# Substitutions in a minibinder against a Leptospira helix-turn-helix protein

The target was a DNA-binding helix-turn-helix protein from Leptospira interrogans.

Target sequence: MNDTPRVFRVQKDRNFTIVKNNFIDDARLSMKATAILLLALRYPDHWRMSVKTMSKFKSDKESSIASGFKELITFGYAEFRKGKDPVTGRFNSGWYFFEESQKPEVQYEAKPTKYMKIVNQRNFFLKKS

Starting minibinder: SLINQMDDLFPEEYLKDQDVLLKYDMFMLEVQEVEEDPSLSPAERRRRIRRSLEELYRVAVARGNRDAVRAARRAFRLLDRQ

Co-folded model of the target and the binder:
């Protein structure tokens, strides 16, 4: 009986978002970039989300959100696509967000967090048999 | 329309630098906002678009993105015709 619960969940029937754990577990992303992607996935698919739009939903400065967009681009969770409506010819460029990384092979270039260093050191000594 | 003409000046190849790309997005959003607001005078429209374009130009220069610099110069000329 050593498993003290630390998270207290509620029953859900509406007002929730279902996402895959992949981007949440992606250690290449900062907490900020992870939250930005979650926010993009929370809203309808056809909404045109941008740095400016997201800065209106949160207290973060635009420069901070822009930094998170750069992470998402680098690791394959966002891209900007130029385009025009094929019927009307009207401007239709904007940001596209991907729940799963389109660049799983891009190497992690930032230093690991202190926590990730501890976890990696423990895994270094793990062996089968 | 002005937004399409501005967009055509910046092919995707000019926007590979993330800093330039992000300022380009901010600029295009400003153009869109201005076109969609009927309460703005022509002078107010030009001032708002020009301010945002100046920021894009500054970042393109700082990043050494010669293609984006030339595109921004063309965008200034297009704006002056409005």
């Amino acid at each position: 009986m050593n498993d003290t619960p630390r998270v207290f969940r509620v029953q859900k029937d509406r007002n929730f978002t279902i996402v895959k754990n992949n981007f949440i577990d992606d250690a290449r992303l900062s907490m900020k970039a992870t939250a930005i992607l979650l926010l993009a996935l929370r809203y309808p698919d056809h909404w045109r989300m941008s740095v400016k739009t997201m800065s209106k939903f949160k207290s973060d400065k635009e420069s901070s959100i822009a930094s998170g967009f750069k992470e998402l681009i680098t690791f394959g969770y966002a891209e900007f696509r130029k385009g025009k409506d094929p019927v009307t010819g009207r401007f239709n460029s904007g940001w596209y967000f991907f729940e799963e990384s389109q660049k799983p092979e891009v190497q992690y270039e930032a230093k690991p967090t202190k926590y990730m260093k501890i976890v990696n050191q423990r895994n270094f000594f793990l062996k089968k048999s | 329309s002005l937004i399409n003409q501005m967009d055509d000046l910046f092919p995707e190849e000019y926007l590979k630098d993330q800093d330039v790309l992000l300022k380009y997005d901010m600029f295009m959003l400003e153009v869109q906002e201005v076109e969609e607001d009927p309460s703005l005078s022509p002078a107010e429209r030009r001032r708002r678009i020009r301010r945002s374009l100046e920021e894009l130009y500054r970042v393109a220069v700082a990043r050494g993105n010669r293609d984006a610099v030339r595109a921004a110069r063309r965008a200034f000329r297009l704006l002056d015709r409005q």

All structures and binding effects here were model predictions, and experiments might show something different.

## Helix 2 and the target's aromatic residues

The first trial, L21Q, made predicted affinity fall sharply. Leu21, in the binder's second helix, had packed against Phe80 and Trp95, two aromatic residues on the target's strands. With glutamine there, no reliable pose emerged. A polar amide was probably a poor replacement for leucine against these rings, since burying it costs hydrogen bonds to water. The starting design remained the incumbent, the best design so far.

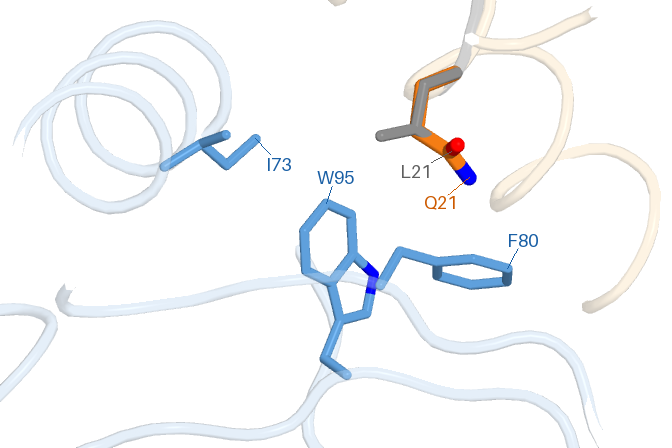
L21Q laid onto the earlier design's pose, with the old side chain in gray, the new one in orange and target Ile73, Phe80 and Trp95 in blue. Each close-up shows one of several predicted models, with close polar atoms joined by dashes; a bond that most other predictions lack is treated as absent in the text.

With D25E, one turn along the helix, predicted affinity was about the same. The binder's Asp25 had rested on target Phe80 and Trp95 and formed a hydrogen bond to the latter. Glutamate kept the packing but lost that bond, which suggested the bond was worth little. The substitution was not kept.

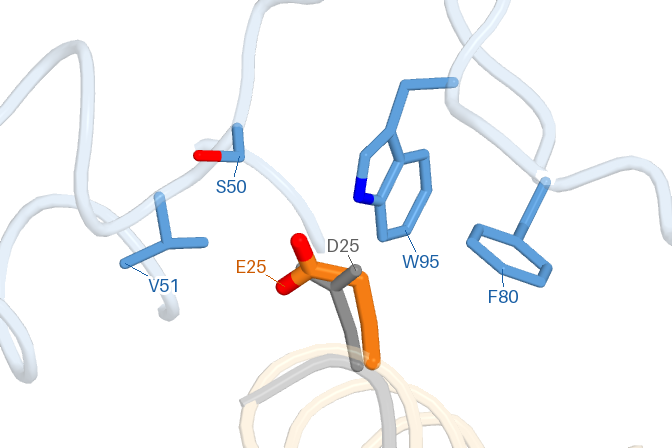
D25E beside target Ser50, Val51, Phe80 and Trp95.

D25K was strongly disfavored by the calculation. Aspartate's contacts with target Phe80 and Trp95 gave way to a complex that could not be modelled with confidence. Since glutamate had been tolerated, lysine's extra reach or its positive charge, on a target surface already rich in lysine, may have been the problem.

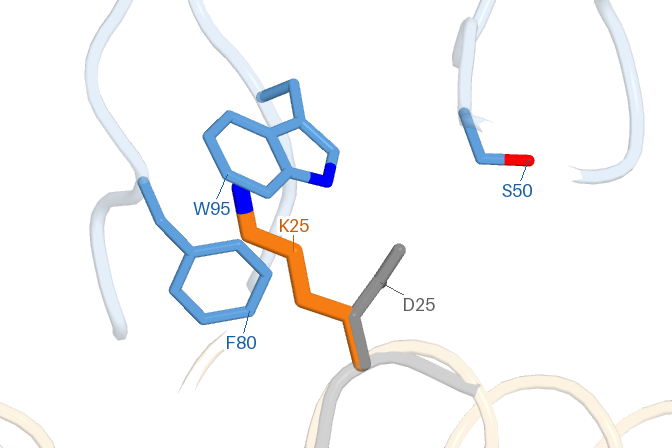
D25K laid onto the earlier pose, near target Ser50, Phe80 and Trp95.

Predicted affinity also dropped steeply with Q18I. Near the start of binder helix 2, Gln18 had lain against Lys70 and Ile73 of a target helix and hydrogen-bonded to Thr74. Isoleucine cannot make that side-chain bond, and it branches close to the backbone. Either feature could have mattered, but the variant gave no dependable pose to examine.

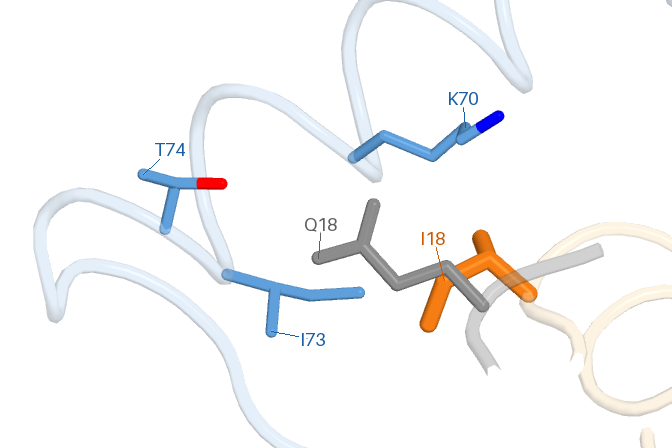
Q18I with target Lys70, Ile73 and Thr74.

M28Y brought a large decrease in predicted affinity. The binder's Met28 had packed on Phe91, in a target loop, whereas the tyrosine variant could not be placed convincingly. Pairing aromatic rings can be favorable, but a broad, rigid ring may not have fitted the space that methionine occupied.

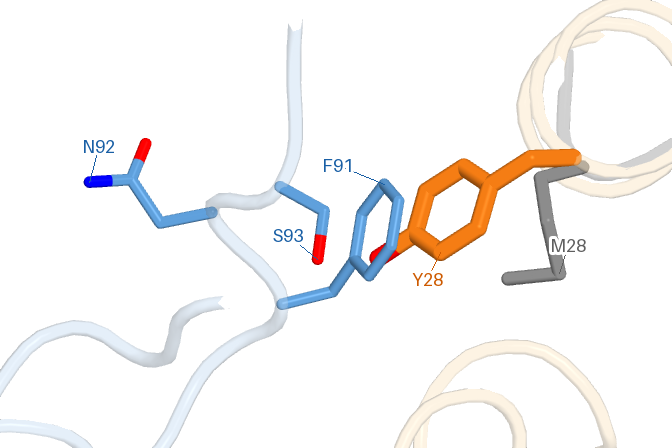
M28Y laid onto the earlier pose, next to target Phe91, Asn92 and Ser93.

For L21D, predicted affinity fell a long way. Leucine's packing on target Phe80 and Trp95 disappeared, and in a shifted pose the aspartate sat near the like charge of target Glu79. Binder Leu22, Met28 and Leu29 found new packing, but binder Asn4 lost its hydrogen bonds to the backbone of target Gly89 and Phe91, and binder Asp8 lost its salt bridge to target Lys84. Together with L21Q, this pointed to a need for a hydrophobic side chain at position 21.

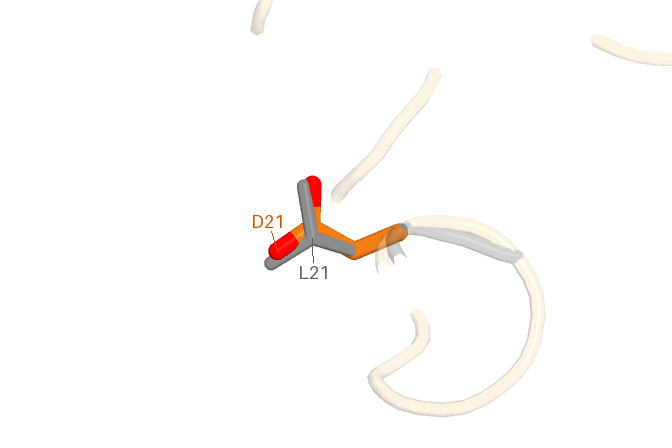
L21D with the old binder laid onto the new pose, and no target residue close enough to be drawn.

## The edges of the interface

E33S left predicted affinity essentially unchanged. Glu33, far along binder helix 2, had formed a salt bridge with target Lys52, while serine made no lasting contact. The ion pair was apparently dispensable, as often happens where water competes for both charges. The incumbent kept its glutamate.

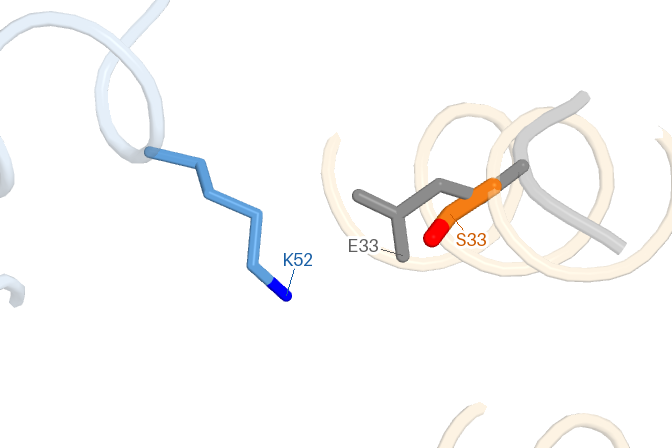
E33S and target Lys52.

The calculation was similarly indifferent to E12P, in the loop between the binder's first two helices. Proline packed against target Lys82, as glutamate had. The contact seemed not to depend on a negative charge, and the loop accepted the stiffer residue. The starting design stayed in place.

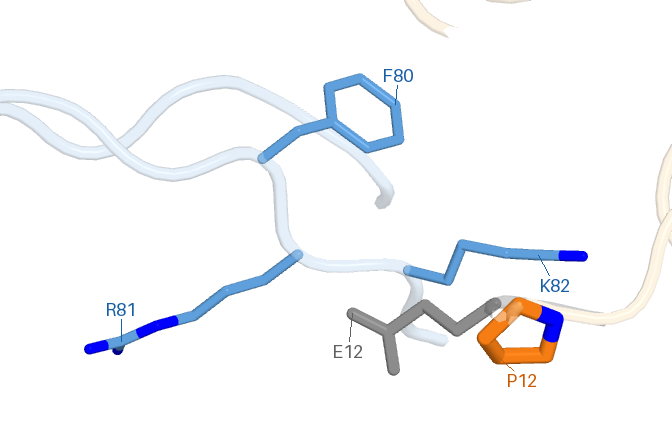
E12P near target Phe80, Arg81 and Lys82.

## Helix 2 facing the target's helices

Predicted affinity rose with M26E. The binder's Met26 had only grazed target Glu62, and the new glutamate lay close to that same negative charge. These contacts did not explain the gain. The target's many positive residues, including nearby Lys52, might have offset the repulsion, but that was conjecture. The M26E design became the incumbent.

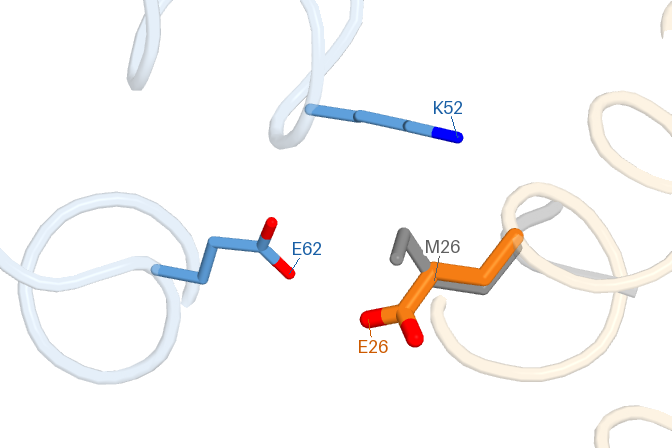
M26E with target Lys52 and Glu62.

On that background, L22E caused a large fall in predicted affinity. The binder's Leu22 had nestled among target Ala66, Phe69, Lys70 and Trp95, whereas glutamate packed only on target Val51. Binder Asn4 and Glu26 gained packing on target Lys84 and Lys52, respectively. However, binder Gln18 lost its hydrogen bond to target Thr74, Asp25 its packing on target Trp95, and Glu33 its salt bridge. A carboxylate seemed unable to stand in for leucine in this largely nonpolar pocket.

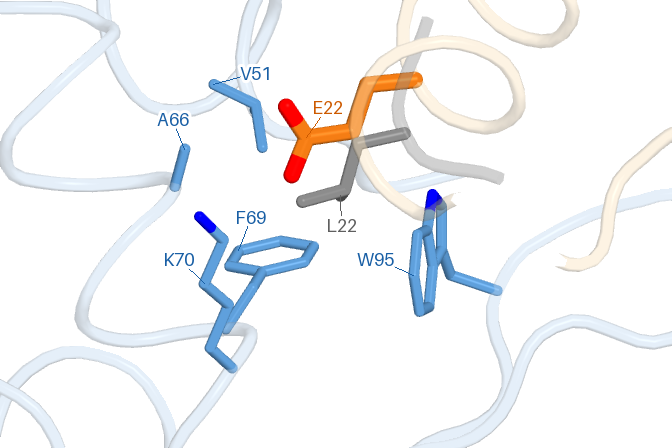
L22E among target Val51, Ala66, Phe69, Lys70 and Trp95.

E33Y was disfavored by the calculation. Tyrosine gave up the salt bridge to target Lys52 and only brushed target Thr53, and the distant bond from binder Gln18 to target Thr74 was lost too. Serine had shed the same salt bridge without penalty, so the bulky ring, perhaps by nudging the helix, was the likelier cause. The M26E design remained the incumbent.

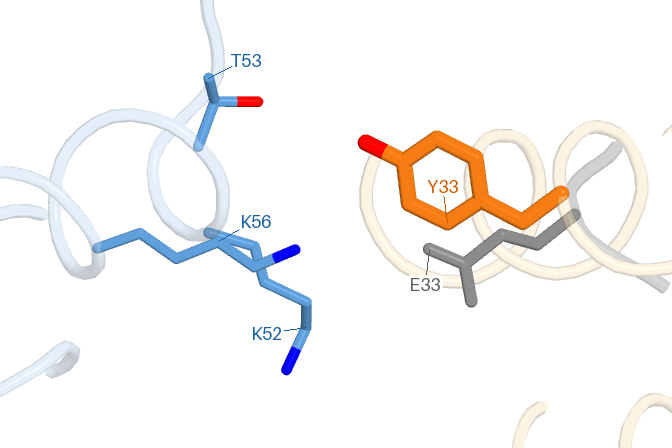
E33Y beside target Lys52, Thr53 and Lys56.

## Around the target's Phe91 loop and Phe80

M28I increased predicted affinity. Isoleucine packed on target Phe91, as methionine had, and the new contacts appeared in binder helix 1: Asn4 packed against target Lys84 and Phe91, and Asp7 against target Lys82. A compact aliphatic side chain may have let the target loop settle more snugly against the binder, which would also fit the poor result with tyrosine. The incumbent now carried M26E and M28I.

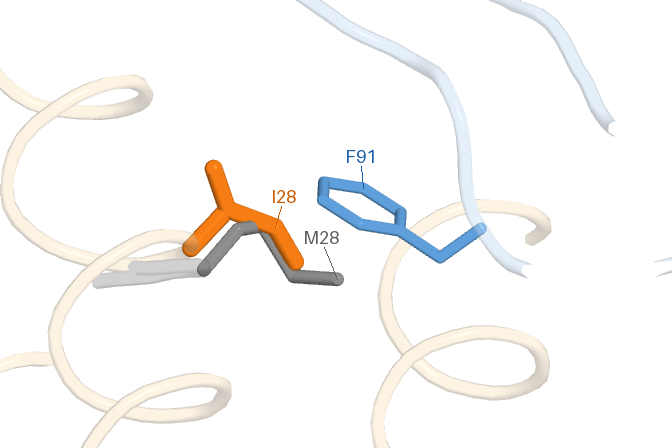
M28I against target Phe91.

Next door, L29M made no appreciable difference to predicted affinity. The binder's Leu29 had made only glancing contact with target Ser50, while methionine packed on both Ser50 and Phe91 of the target. The added contact may have been offset by the cost of ordering a more flexible side chain. Leucine was retained.

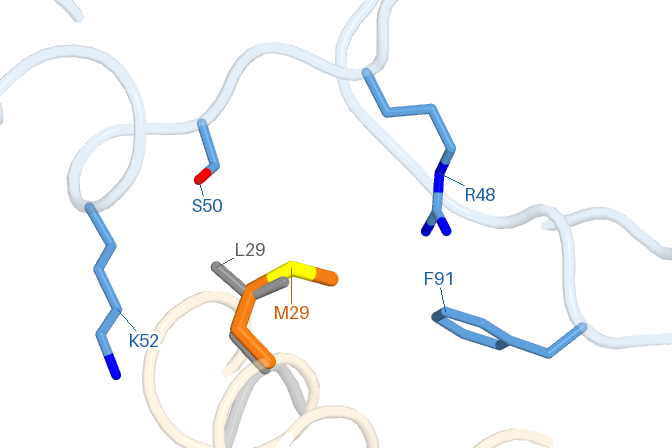
L29M with target Arg48, Ser50, Lys52 and Phe91.

Predicted affinity decreased with D7E, in binder helix 1. Asp7 had held target Lys82 through a salt bridge and a backbone hydrogen bond, packed on target Lys82 and Phe91, and hydrogen-bonded to target Ser93. Glutamate preserved all of this except the salt bridge, but binder Asn4 also lost its packing and backbone hydrogen bond with target Phe91. The charge was unchanged, so the extra methylene probably misplaced the carboxylate and disturbed its neighbors. The incumbent kept Asp7.

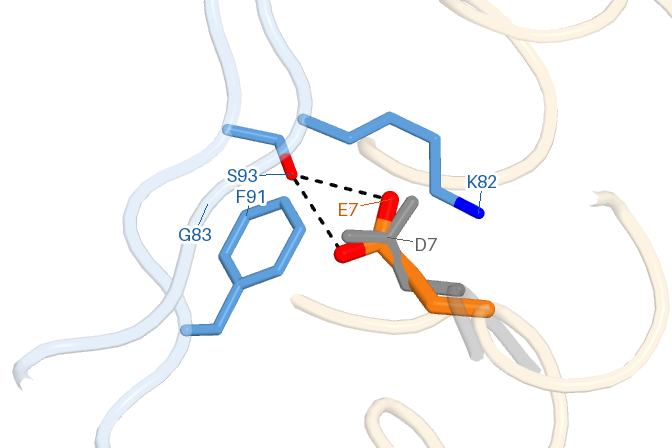
D7E among target Lys82, Gly83, Phe91 and Ser93.

D25A was favored by the calculation. Alanine still packed on target Phe80 and Trp95, though without aspartate's hydrogen bond to the tryptophan. Binder Ile28 and Leu29 now reached target Phe80, and binder Glu26 packed on target Val51. In exchange, binder Leu21 lost its packing on target Trp95, and binder Asp7 its packing on target Lys82.

A small, helix-friendly residue plausibly let the helix sit closer while avoiding a charge against the aromatic rings. That reading also fitted the earlier variants, as glutamate had offered no advantage and lysine had fared much worse. D25A joined M26E and M28I in the incumbent.

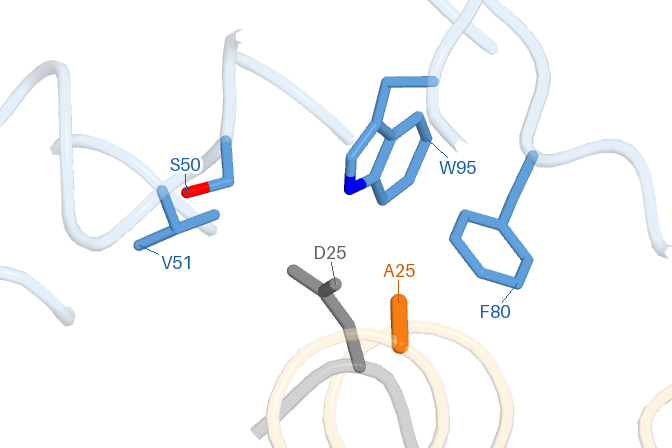
D25A beside target Ser50, Val51, Phe80 and Trp95.

With Q32I, predicted affinity fell. Both side chains packed on target Phe91 from binder helix 2, and binder Tyr24 gained contact with target Lys82. However, binder Asn4 lost its hydrogen bonds to the backbone of target Gly89 and Phe91, and binder Asp7 lost its bond to target Ser93. The branched side chain may have shifted the loop away from helix 1, so a residue that had helped at position 28 did not help a turn later. Gln32 stayed.

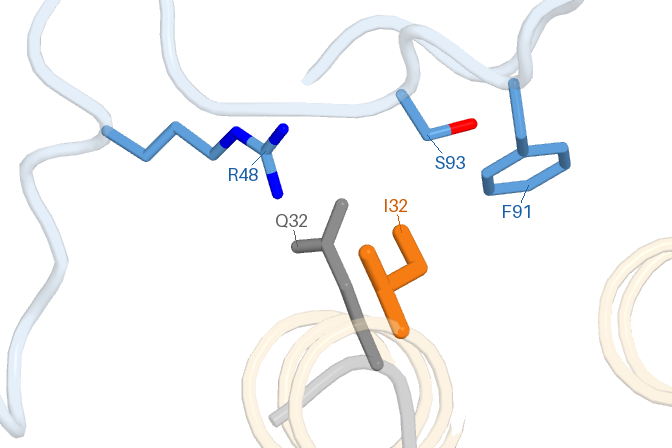
Q32I near target Arg48, Phe91 and Ser93.

## The pocket beside target Phe69

L22E, tried this time on the incumbent with three substitutions, again lowered predicted affinity, though less severely. Glutamate formed a salt bridge with target Lys70 and packed on target Ile73, but abandoned leucine's contacts with target Ala66, Phe69 and Trp95. Binder Gln18 also lost its packing on target Lys70, and binder Asn4 lost contact with target Lys84 and its bond to the target's Gly89 backbone. The new ion pair apparently could not compensate for vacating the pocket, and the incumbent was unchanged.

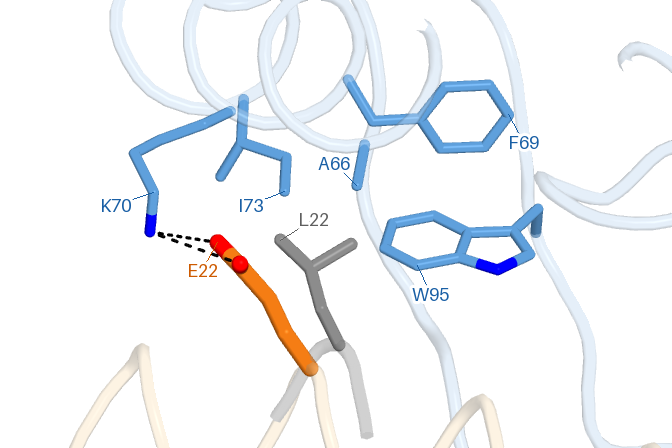
L22E with target Ala66, Phe69, Lys70, Ile73 and Trp95.

## What the target asked of a binder

The best design overall carried D25A, M26E and M28I. Its predicted affinity was far higher than that of the starting design, and its interface was modelled with confidence.

Final minibinder: SLINQMDDLFPEEYLKDQDVLLKYAEFILEVQEVEEDPSLSPAERRRRIRRSLEELYRVAVARGNRDAVRAARRAFRLLDRQ

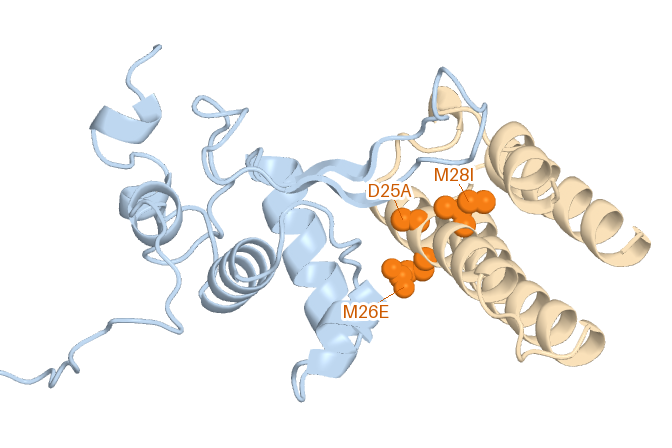
The whole final complex, with the target in pale blue, the binder in pale orange and the side chains that differ from the start as orange spheres.

The predictions favored a hydrophobic face on binder helix 2 with carefully sized side chains. Leu21 packed on target Phe80, Leu22 filled the pocket lined by target Ala66, Phe69, Lys70 and Trp95, Ala25 sat against target Phe80 and Trp95, and Ile28 bridged target Phe80 and Phe91.

Around that face, the calculation favored specific polar residues. Binder Asp7 paired with target Lys82 and Ser93, and binder Gln18 with target Thr74, while binder Gln32 rested on target Phe91. Binder Glu26 was preferred to methionine and, in the final model, hydrogen-bonded to the backbone of target Val51 despite the nearby target Glu62. Binder Asn4 was never substituted, but its bonds to the target's Gly89 and Phe91 backbone were lost in several disfavored variants, which suggested they were worth preserving.

Binder positions 12, 29 and 33 tolerated proline, methionine and serine, respectively, with no predicted gain. The predictions argued against polar or acidic residues at 21, glutamate at 7 or 22, lysine at 25, tyrosine at 28 or 33, and isoleucine at 18 or 32.